User: The target is a DUF3846 domain-containing protein from Vagococcus.

Target sequence: MTNKSQSILFKVVNKFNVNIVETEYFNIEKSNEESLNQLYKLIGTDTIELVHIIDNLFAVIDENGKMKSNQPIMELTIHGVDYEFVGNVVLLTIENDDFADINCQFLNKLQNTTCANHLITKYTN

Starting binder: RTIEAVTLVFNIDRDDDDEPARVLYIRMRGDDDDDDETIKEVPLPPGTTRDEALEILEPIIEEIQSQ

Folding the sequences together gives this model.
């Protein structure tokens, strides 16, 4: 249970001959320029894509991730819906055309319906 | 036995005064068709660094893979 708003990073790291999903909670920067640069760094590219999940919740991913060969595919369940993403994934909200953290009430609901299905069993060609 | 997922959780804020908590989550399935899904959760002390968490994780993964 949390009473603070946060954003979520899912990062794939290969260690010990397994893929590990590192889930990191963080706060998005407040200005548009800083938050966009933060996202570029977290995702690892300046060609990012926004994928609508529900309400004002979005996933941020590498727009060209699926075109890269031999990349692990993260099978992620977000709010009860299954997705396949390539590369790092950030969950955040859009409020008044700005990137924003996920409010704490919604974040608590996500913790019950997300995260349990961080499976990496597939790779891009 | 096959490891299907390994999750490390960082910087989740639990309660108003809490330090960030880290949780190691390892999800496994057996080779049998008998619903043999096992979830191993290893809570980590506050202040555990990423490198310390990986050091804790390594022997656990090696033991699972050796079975």
């Amino acid at each position: 249970m949390t009473n603070k708003s946060q954003s979520i990073l899912f990062k794939v790291v290969n260690k010990f001959n397994v893929n590990i999903v590192e889930t990191e909670y963080f706060n998005i920067e407040k200005s548009n320029e800083e938050s966009l640069n933060q996202l570029y760094k977290l995702i690892g590219t300046d060609t990012i894509e926004l994928v609508h999940i529900i309400d004002n919740l979005f996933a941020v991913i590498d727009e060209n991730g699926k075109m890269k060969s031999n990349q692990p595919i993260m099978e992620l369940t977000i709010h009860g819906v299954d997705y396949e993403f390539v590369g790092n994934v950030v969950l955040l909200t859009i409020e008044n055309d700005d990137f924003a953290d996920i409010n704490c009430q919604f974040l608590n609901k996500l913790q019950n319906t997300t995260c349990a299905n961080h499976l990496i069993t597939k790779y891009t060609n | 036995r096959t490891i299907e997922a390994v999750t490390l959780v960082f910087n989740i804020d639990r309660d108003d005064d809490d330090e960030p908590a880290r949780v190691l989550y390892i999800r496994m399935r057996g080779d049998d068709d008998d619903d043999d899904e096992t979830i191993k959760e290893v809570p980590l002390p506050p202040g555990t660094t990423r490198d310390e968490a990986l050091e804790i994780l390594e022997p656990i993964i090696e033991e699972i893979q050796s079975q």

Every binding verdict here is computed from predicted structures, with nothing measured.

Do the binder substitutions Asp15Asn and Leu57Lys leave affinity intact?

Expert: No, predicted affinity drops sharply. In the parent sequence, loop residue Asp15 makes a backbone hydrogen bond with target Met1, and helical Leu57 rests against target Phe16 and Ile20. The mutant cannot be placed reliably. Lysine may suit that hydrophobic patch poorly, though either substitution could be responsible.

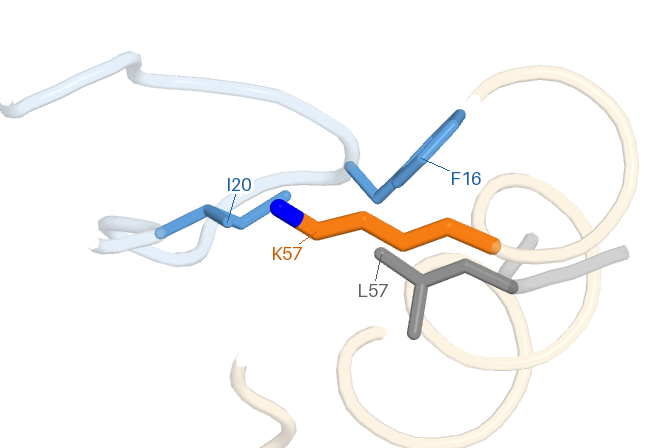
Leu57Lys overlaid on the parent pose near target Phe16 and Ile20, with the old side chain gray, the new one orange and target residues blue. Only one of the repeated predictions is pictured each time, with dashes for its possible hydrogen bonds; the description keeps to bonds found in a majority of the models.

User: True or false: a mutant with Ile12Pro, Arg14Asn and Gln65Arg would outperform the parent sequence.

Expert: False, it is predicted to underperform badly. The binder's loop residue Ile12 lies against target Tyr25, while Arg14 only grazes target Met1 and helical Gln65 skims target Phe16 to Val18. With no dependable mutant structure, the cause stays open.

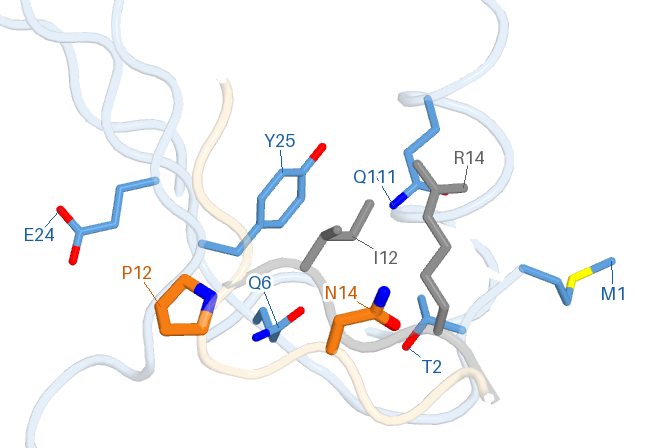
Ile12Pro and Arg14Asn overlaid on the parent pose near target Met1, Tyr25 and Gln111.

User: Can Val9Lys, Asp16Tyr and Glu58Asn together out-bind the parent sequence?

Expert: No, predicted binding falls far short, with no settled pose. Val9, on the binder's first strand, originally touches target Tyr25, helical Glu58 leans on target Phe16, and Asp16 has no lasting contact. Shorter asparagine might cover the phenylalanine less well.

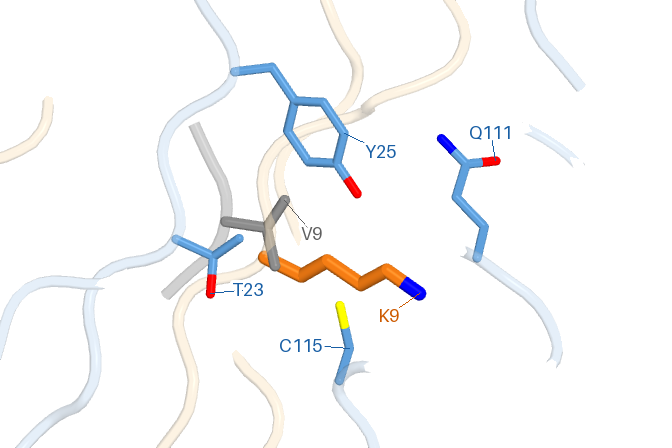
Val9Lys overlaid on the parent pose near target Thr23 and Tyr25.

User: Do Val9Ala, Asp15Met and Arg27Leu improve complementarity?

Expert: No, modelled binding worsens, and the pose is uncertain. Alanine offers target Tyr25 less surface than valine, and leucine cannot make the hydrogen bond that Arg27, on the binder's second strand, gives target Asn117. Asp15's link to target Met1 uses the backbone, so methionine's effect is unclear.

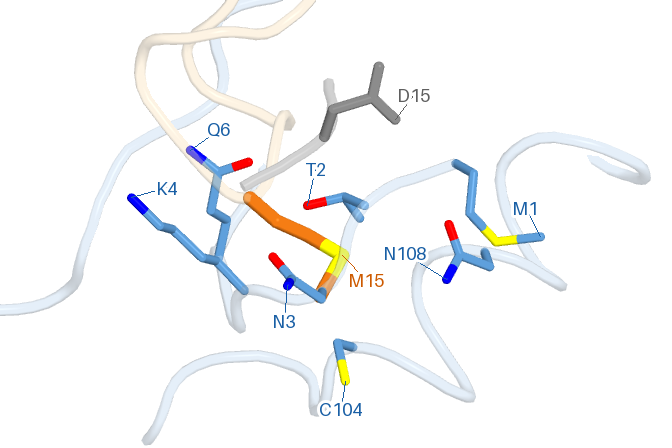
Asp15Met overlaid on the parent pose near target Met1, Asn3 and Lys4.

User: Are Val9Ile, Tyr25Gln and Leu54Lys likely to strengthen binding?

Expert: No, they are predicted to weaken it greatly, leaving no trustworthy pose. Val9Ile is conservative, and the binder's own Tyr25 has no steady contact. Helical Leu54 sits on target Phe16, so I suspect the lysine, which brings charge to a hydrophobic contact near target Lys15.

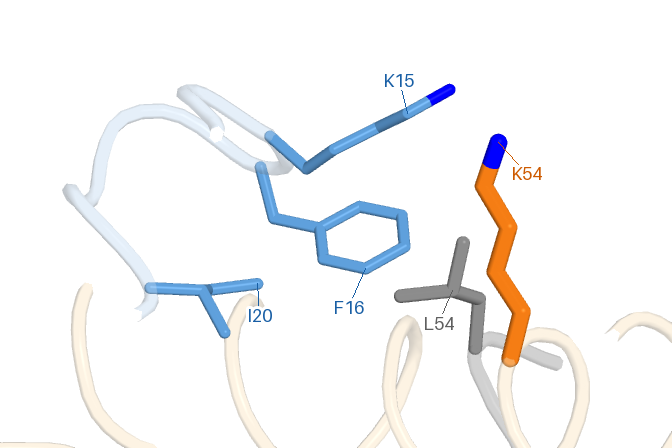
Leu54Lys overlaid on the parent pose near target Lys15, Phe16 and Ile20.

User: Do Val9Asp, Phe10Gln and Gln65Ile leave affinity intact?

Expert: Predicted affinity actually increases, and this mutant becomes the parent sequence. Asp9 trades valine's contact with target Tyr25 for a hydrogen bond to target Thr23. Gln10 now meets target Tyr25, giving up phenylalanine's backbone bonds and its packing against target Glu22 and Glu24. Ile65 makes no steady contact.

Nearby, binder Ile12 gains target Thr2, Leu107 and Gln111, while binder Asp13 loses its hold on target Thr2 and Lys4. Polar residues may suit this polar stretch of the target, but no substitution can be credited alone.

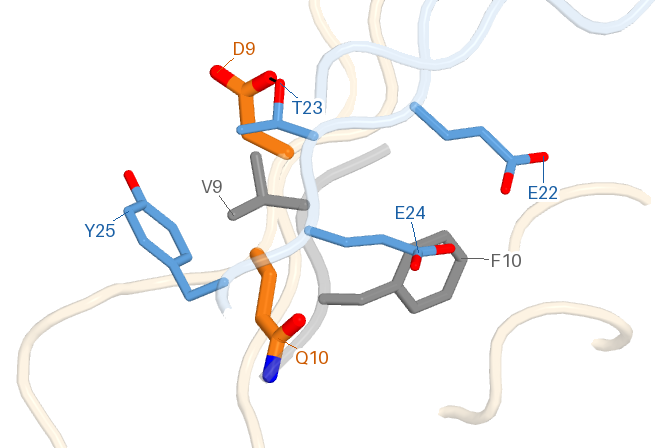
Phe10Gln and Val9Asp beside target Glu22, Thr23, Glu24 and Tyr25.

User: True or false: adding Ala21Gln and Leu24Ile would outperform the parent sequence.

Expert: True, predicted binding improves, and both carry forward. Neither binder position steadily touches the target before or after, so contacts do not explain the gain. Isoleucine favors strands and might steady the binder's second one.

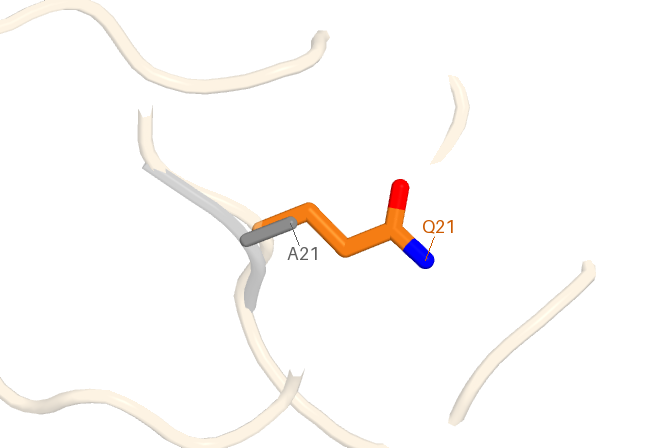
Ala21Gln, with no target residue close enough to draw.

User: Can Ile12Gln, Arg27Val and Arg50Met out-bind the parent sequence?

Expert: No, the mutant falls far short in the prediction and has no clear placement. Binder Ile12 nestles among target Thr2, Tyr25, Leu107 and Gln111, where polar glutamine may fit poorly. Methionine cannot keep helical Arg50's salt bridge to target Glu22, although it removes a like charge near target Lys11. Arg27 by now only brushes target Asn117.

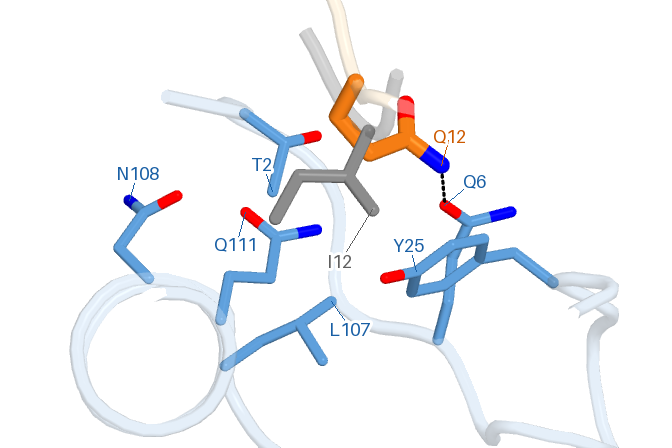
Ile12Gln among target Thr2, Tyr25, Leu107 and Gln111.

User: Do Thr7Gln, Arg27Leu and Ile61Phe improve complementarity?

Expert: No, computed binding is much worse, without a credible pose. Binder Thr7 lightly touches target Val21 and Ala116, and Arg27 grazes target Asn117. Helical Ile61 fits against target Phe16 and Val18, where an aromatic ring might be too bulky.

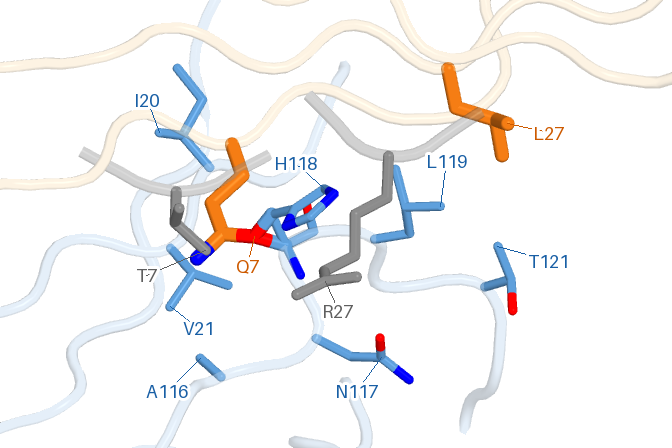
Thr7Gln and Arg27Leu near target Val21, Ala116 and Asn117.

User: Are Ala5Gln and Arg14Asn likely to strengthen binding?

Expert: No, a large loss is predicted, and the pose is unresolved. Ala5, on the binder's first strand, just reaches target Asn117 to Leu119, and Arg14 has no stable partner. Such sparse contacts offer no explanation.

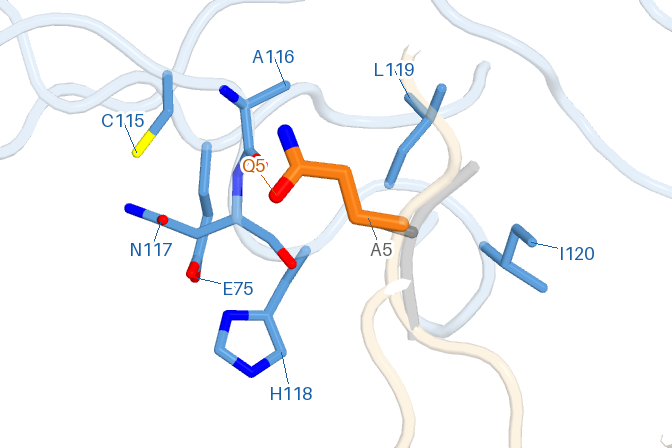
Ala5Gln overlaid on the parent pose near target Asn117, His118 and Leu119.

User: Do Glu4Ile and Thr7Val leave affinity intact?

Expert: Yes, predicted affinity is about the same, and the parent sequence stays. Binder Glu4's backbone pairing with target Ile120 gives way to isoleucine packing against target Leu119 and Thr121, perhaps an even trade. Val7, similar in shape to threonine, remains at the fringe by target Val21 and His118.

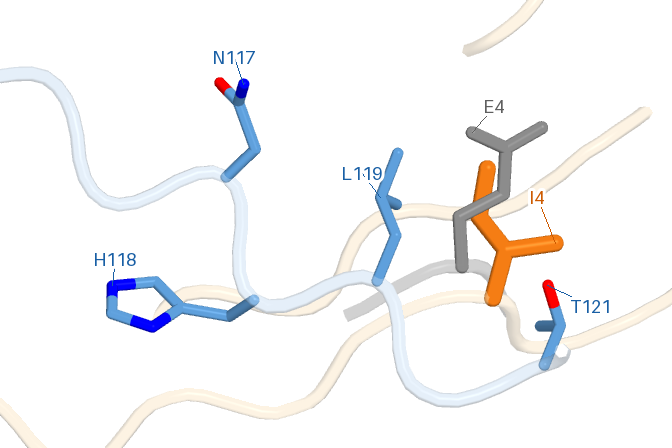
Glu4Ile beside target His118, Leu119 and Thr121.

User: True or false: Ala5Gln, Leu8Ile and Glu37Val would outperform the parent sequence.

Expert: False, the two roughly tie in the prediction, so none is kept. Gln5 lies against target His118 and Leu119 and hydrogen-bonds to the His118 backbone. Ile8 retains leucine's backbone bonds to target Val21 and Thr23 and its contact with Glu22, adding target Ile20. Binder Ile3 gains target Val18, and position 37 stays clear of the target. Glutamine can evidently fit at position 5, but extra contacts bring no net benefit.

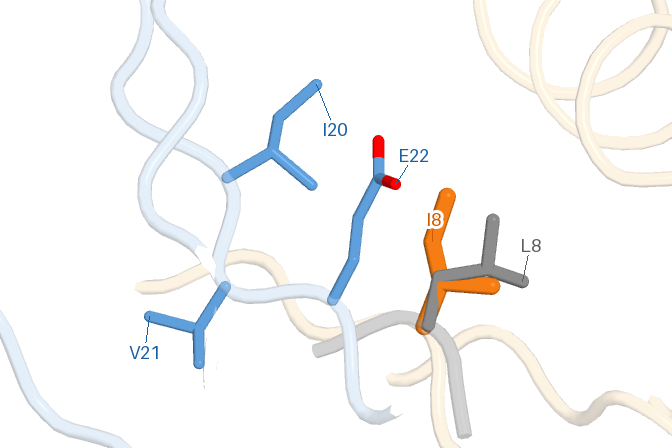
Leu8Ile beside target Ile20, Val21 and Glu22.

User: Can Ile3Val, Thr7Asn and Arg50Ala out-bind the parent sequence?

Expert: No, it is expected to fall far short, with no convincing pose. Binder Ile3 and Thr7 touch the target only lightly, though asparagine is a poorer strand former than threonine. Alanine removes Arg50's salt bridge to target Glu22, a plausible cause shared with the Arg50Met mutant.

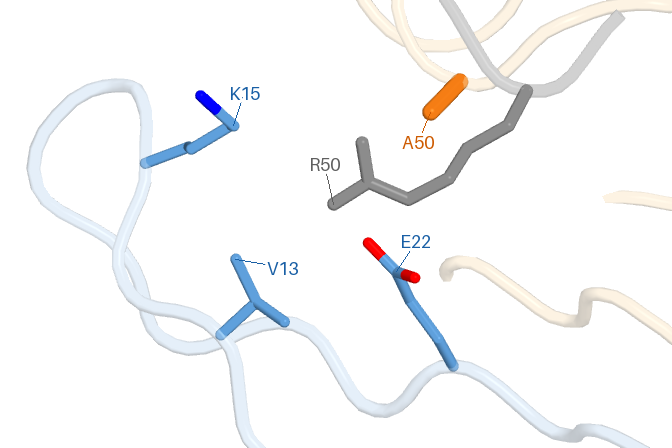
Arg50Ala overlaid on the parent pose near target Lys15 and Glu22.

User: Do Leu54Met and Glu58Tyr improve complementarity?

Expert: No, modelled binding worsens greatly, and the binder sits differently. Both helix positions originally cover target Phe16, with Leu54 also reaching target Lys15. Met54 instead meets target His118, while Tyr58 lies on target Ile20 and Glu22 and hydrogen-bonds to the Val21 backbone. The helix thus occupies the edge that the binder's first strand otherwise pairs with, apparently a poor exchange.

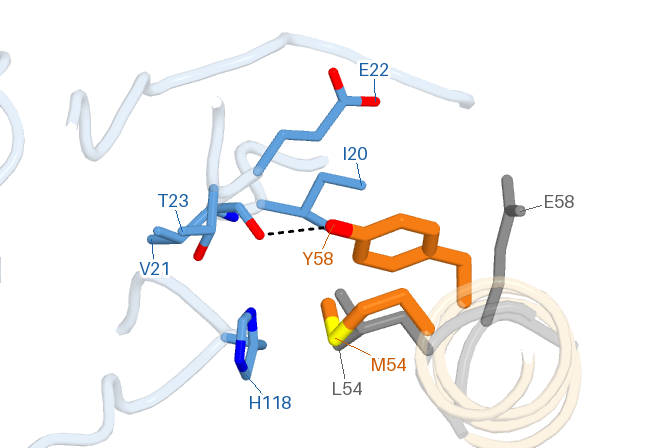
Glu58Tyr and Leu54Met near target Ile20, Val21, Glu22 and His118, with the old binder laid onto the new pose.

User: Are Ala5Asn, Leu8Ile and Asp15Pro likely to strengthen binding?

Expert: No, predicted binding is far weaker, and no pose is reliable. Binder Ala5 skims the target's His118 loop, Leu8 pairs with its strand, and Asp15 grazes its Asn3. Since Leu8Ile is tolerated in another mutant, asparagine in the strand or rigid proline in the loop seems more suspect.

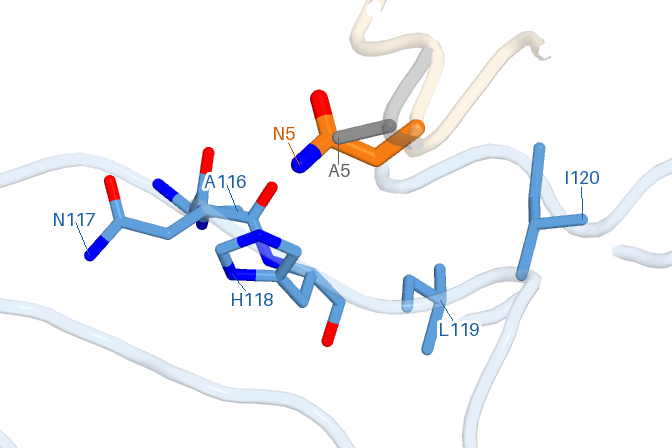
Ala5Asn overlaid on the parent pose near target Asn117, His118 and Leu119.

User: Do Ile12Pro and Ile65Arg leave affinity intact?

Expert: No, computed affinity drops steeply, and the placement is doubtful. Proline replaces the binder side chain tucked against target Tyr25, Leu107 and Gln111, while arginine puts charge near target Phe16. An earlier mutant with both residues also fares badly, so their effects cannot be separated.

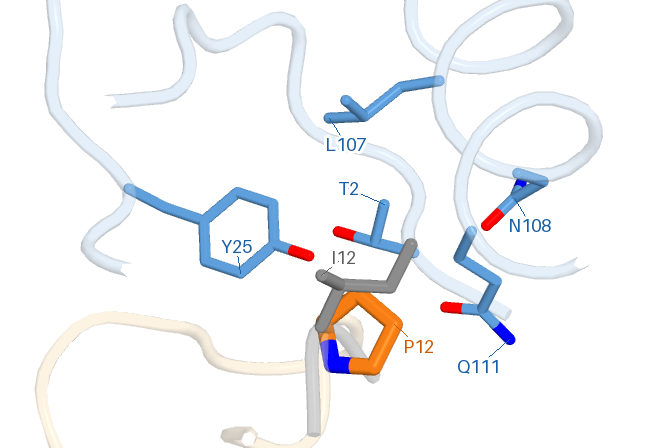
Ile12Pro overlaid on the parent pose near target Tyr25, Leu107 and Gln111.

User: True or false: Asn11Gly, Ile12Pro and Ile39Tyr would outperform the parent sequence.

Expert: True, it is predicted to bind better and becomes the parent sequence. Pro12 keeps isoleucine's contacts with target Thr2, Tyr25 and Gln111, losing Leu107. Gly11 and third-strand Tyr39 newly brush target Tyr25 and Ala116, respectively. Binder Gln10 leaves target Tyr25 to lie against Glu24 and pair with the Thr23 backbone. Binder Asp9 swaps its hydrogen bond to target Thr23 for packing, and Leu8 loses target Glu22.

Flexible glycine may let the loop accommodate proline. Alternatively, the earlier proline mutants may suffer from their Arg65.

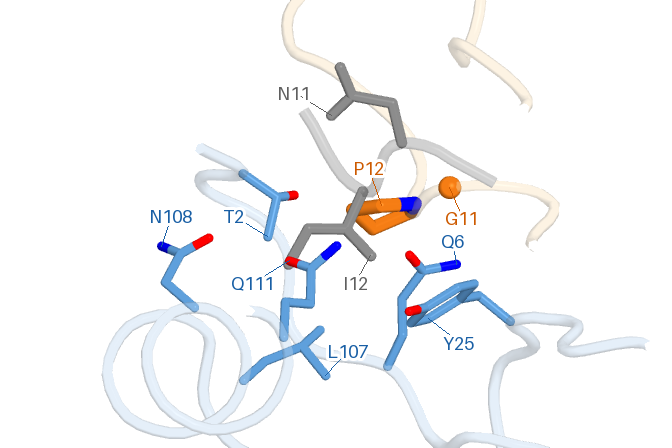
Ile12Pro and Asn11Gly near target Thr2, Tyr25 and Gln111.

User: Can Thr2Leu and Leu8Ile out-bind the parent sequence?

Expert: No, predicted binding falls short. Binder position 2 has no regular contact either way. Ile8 preserves the backbone bonds to target Val21 and Thr23, and both it and binder Leu57 gain contact with target Ile20. These contacts do not account for the decline.

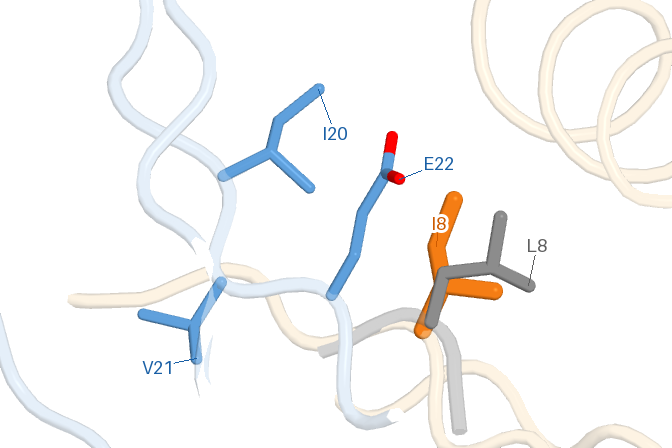
Leu8Ile next to target Ile20, Val21 and Glu22.

User: Which design is best overall, and what does this target want?

Expert: The best carries Val9Asp, Phe10Gln, Asn11Gly, Ile12Pro, Ala21Gln, Leu24Ile, Ile39Tyr and Gln65Ile. It is predicted to bind far better than the starting binder, with a confidently modelled interface.

Its sequence is: RTIEAVTLDQGPDRDDDDEPQRVIYIRMRGDDDDDDETYKEVPLPPGTTRDEALEILEPIIEEIISQ

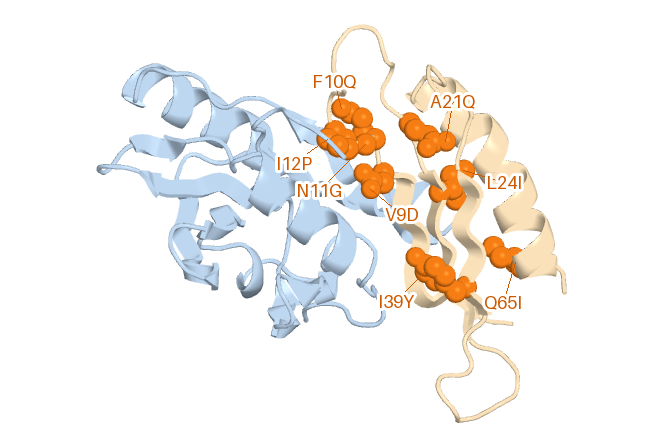
The whole final complex, with the target pale blue, the binder pale orange and side chains that differ from the start as orange spheres.

The predictions favor a binder strand that pairs through its backbone: Val6, Leu8 and Gln10 with target Val21 and Thr23, and Glu4 with target Ile120. They favor polar Asp9 and Gln10 beside target Thr23 and Glu24, then a Gly11–Pro12 loop that sets proline against target Thr2, Tyr25 and Gln111. On the binder's helix, they favor aliphatic Leu54 and Ile61, with Glu58, around target Phe16. Binder Arg50 supplies a positive partner for target Glu22, and Arg27 a hydrogen bond to target Asn117.

They disfavor mutants with lysine at binder positions 54 or 57, aromatics at 58 or 61, arginine at 65, asparagine in the first strand, or replacements for Asp15, Arg27 or Arg50. Every mutant combines substitutions, so these individual preferences remain inferences.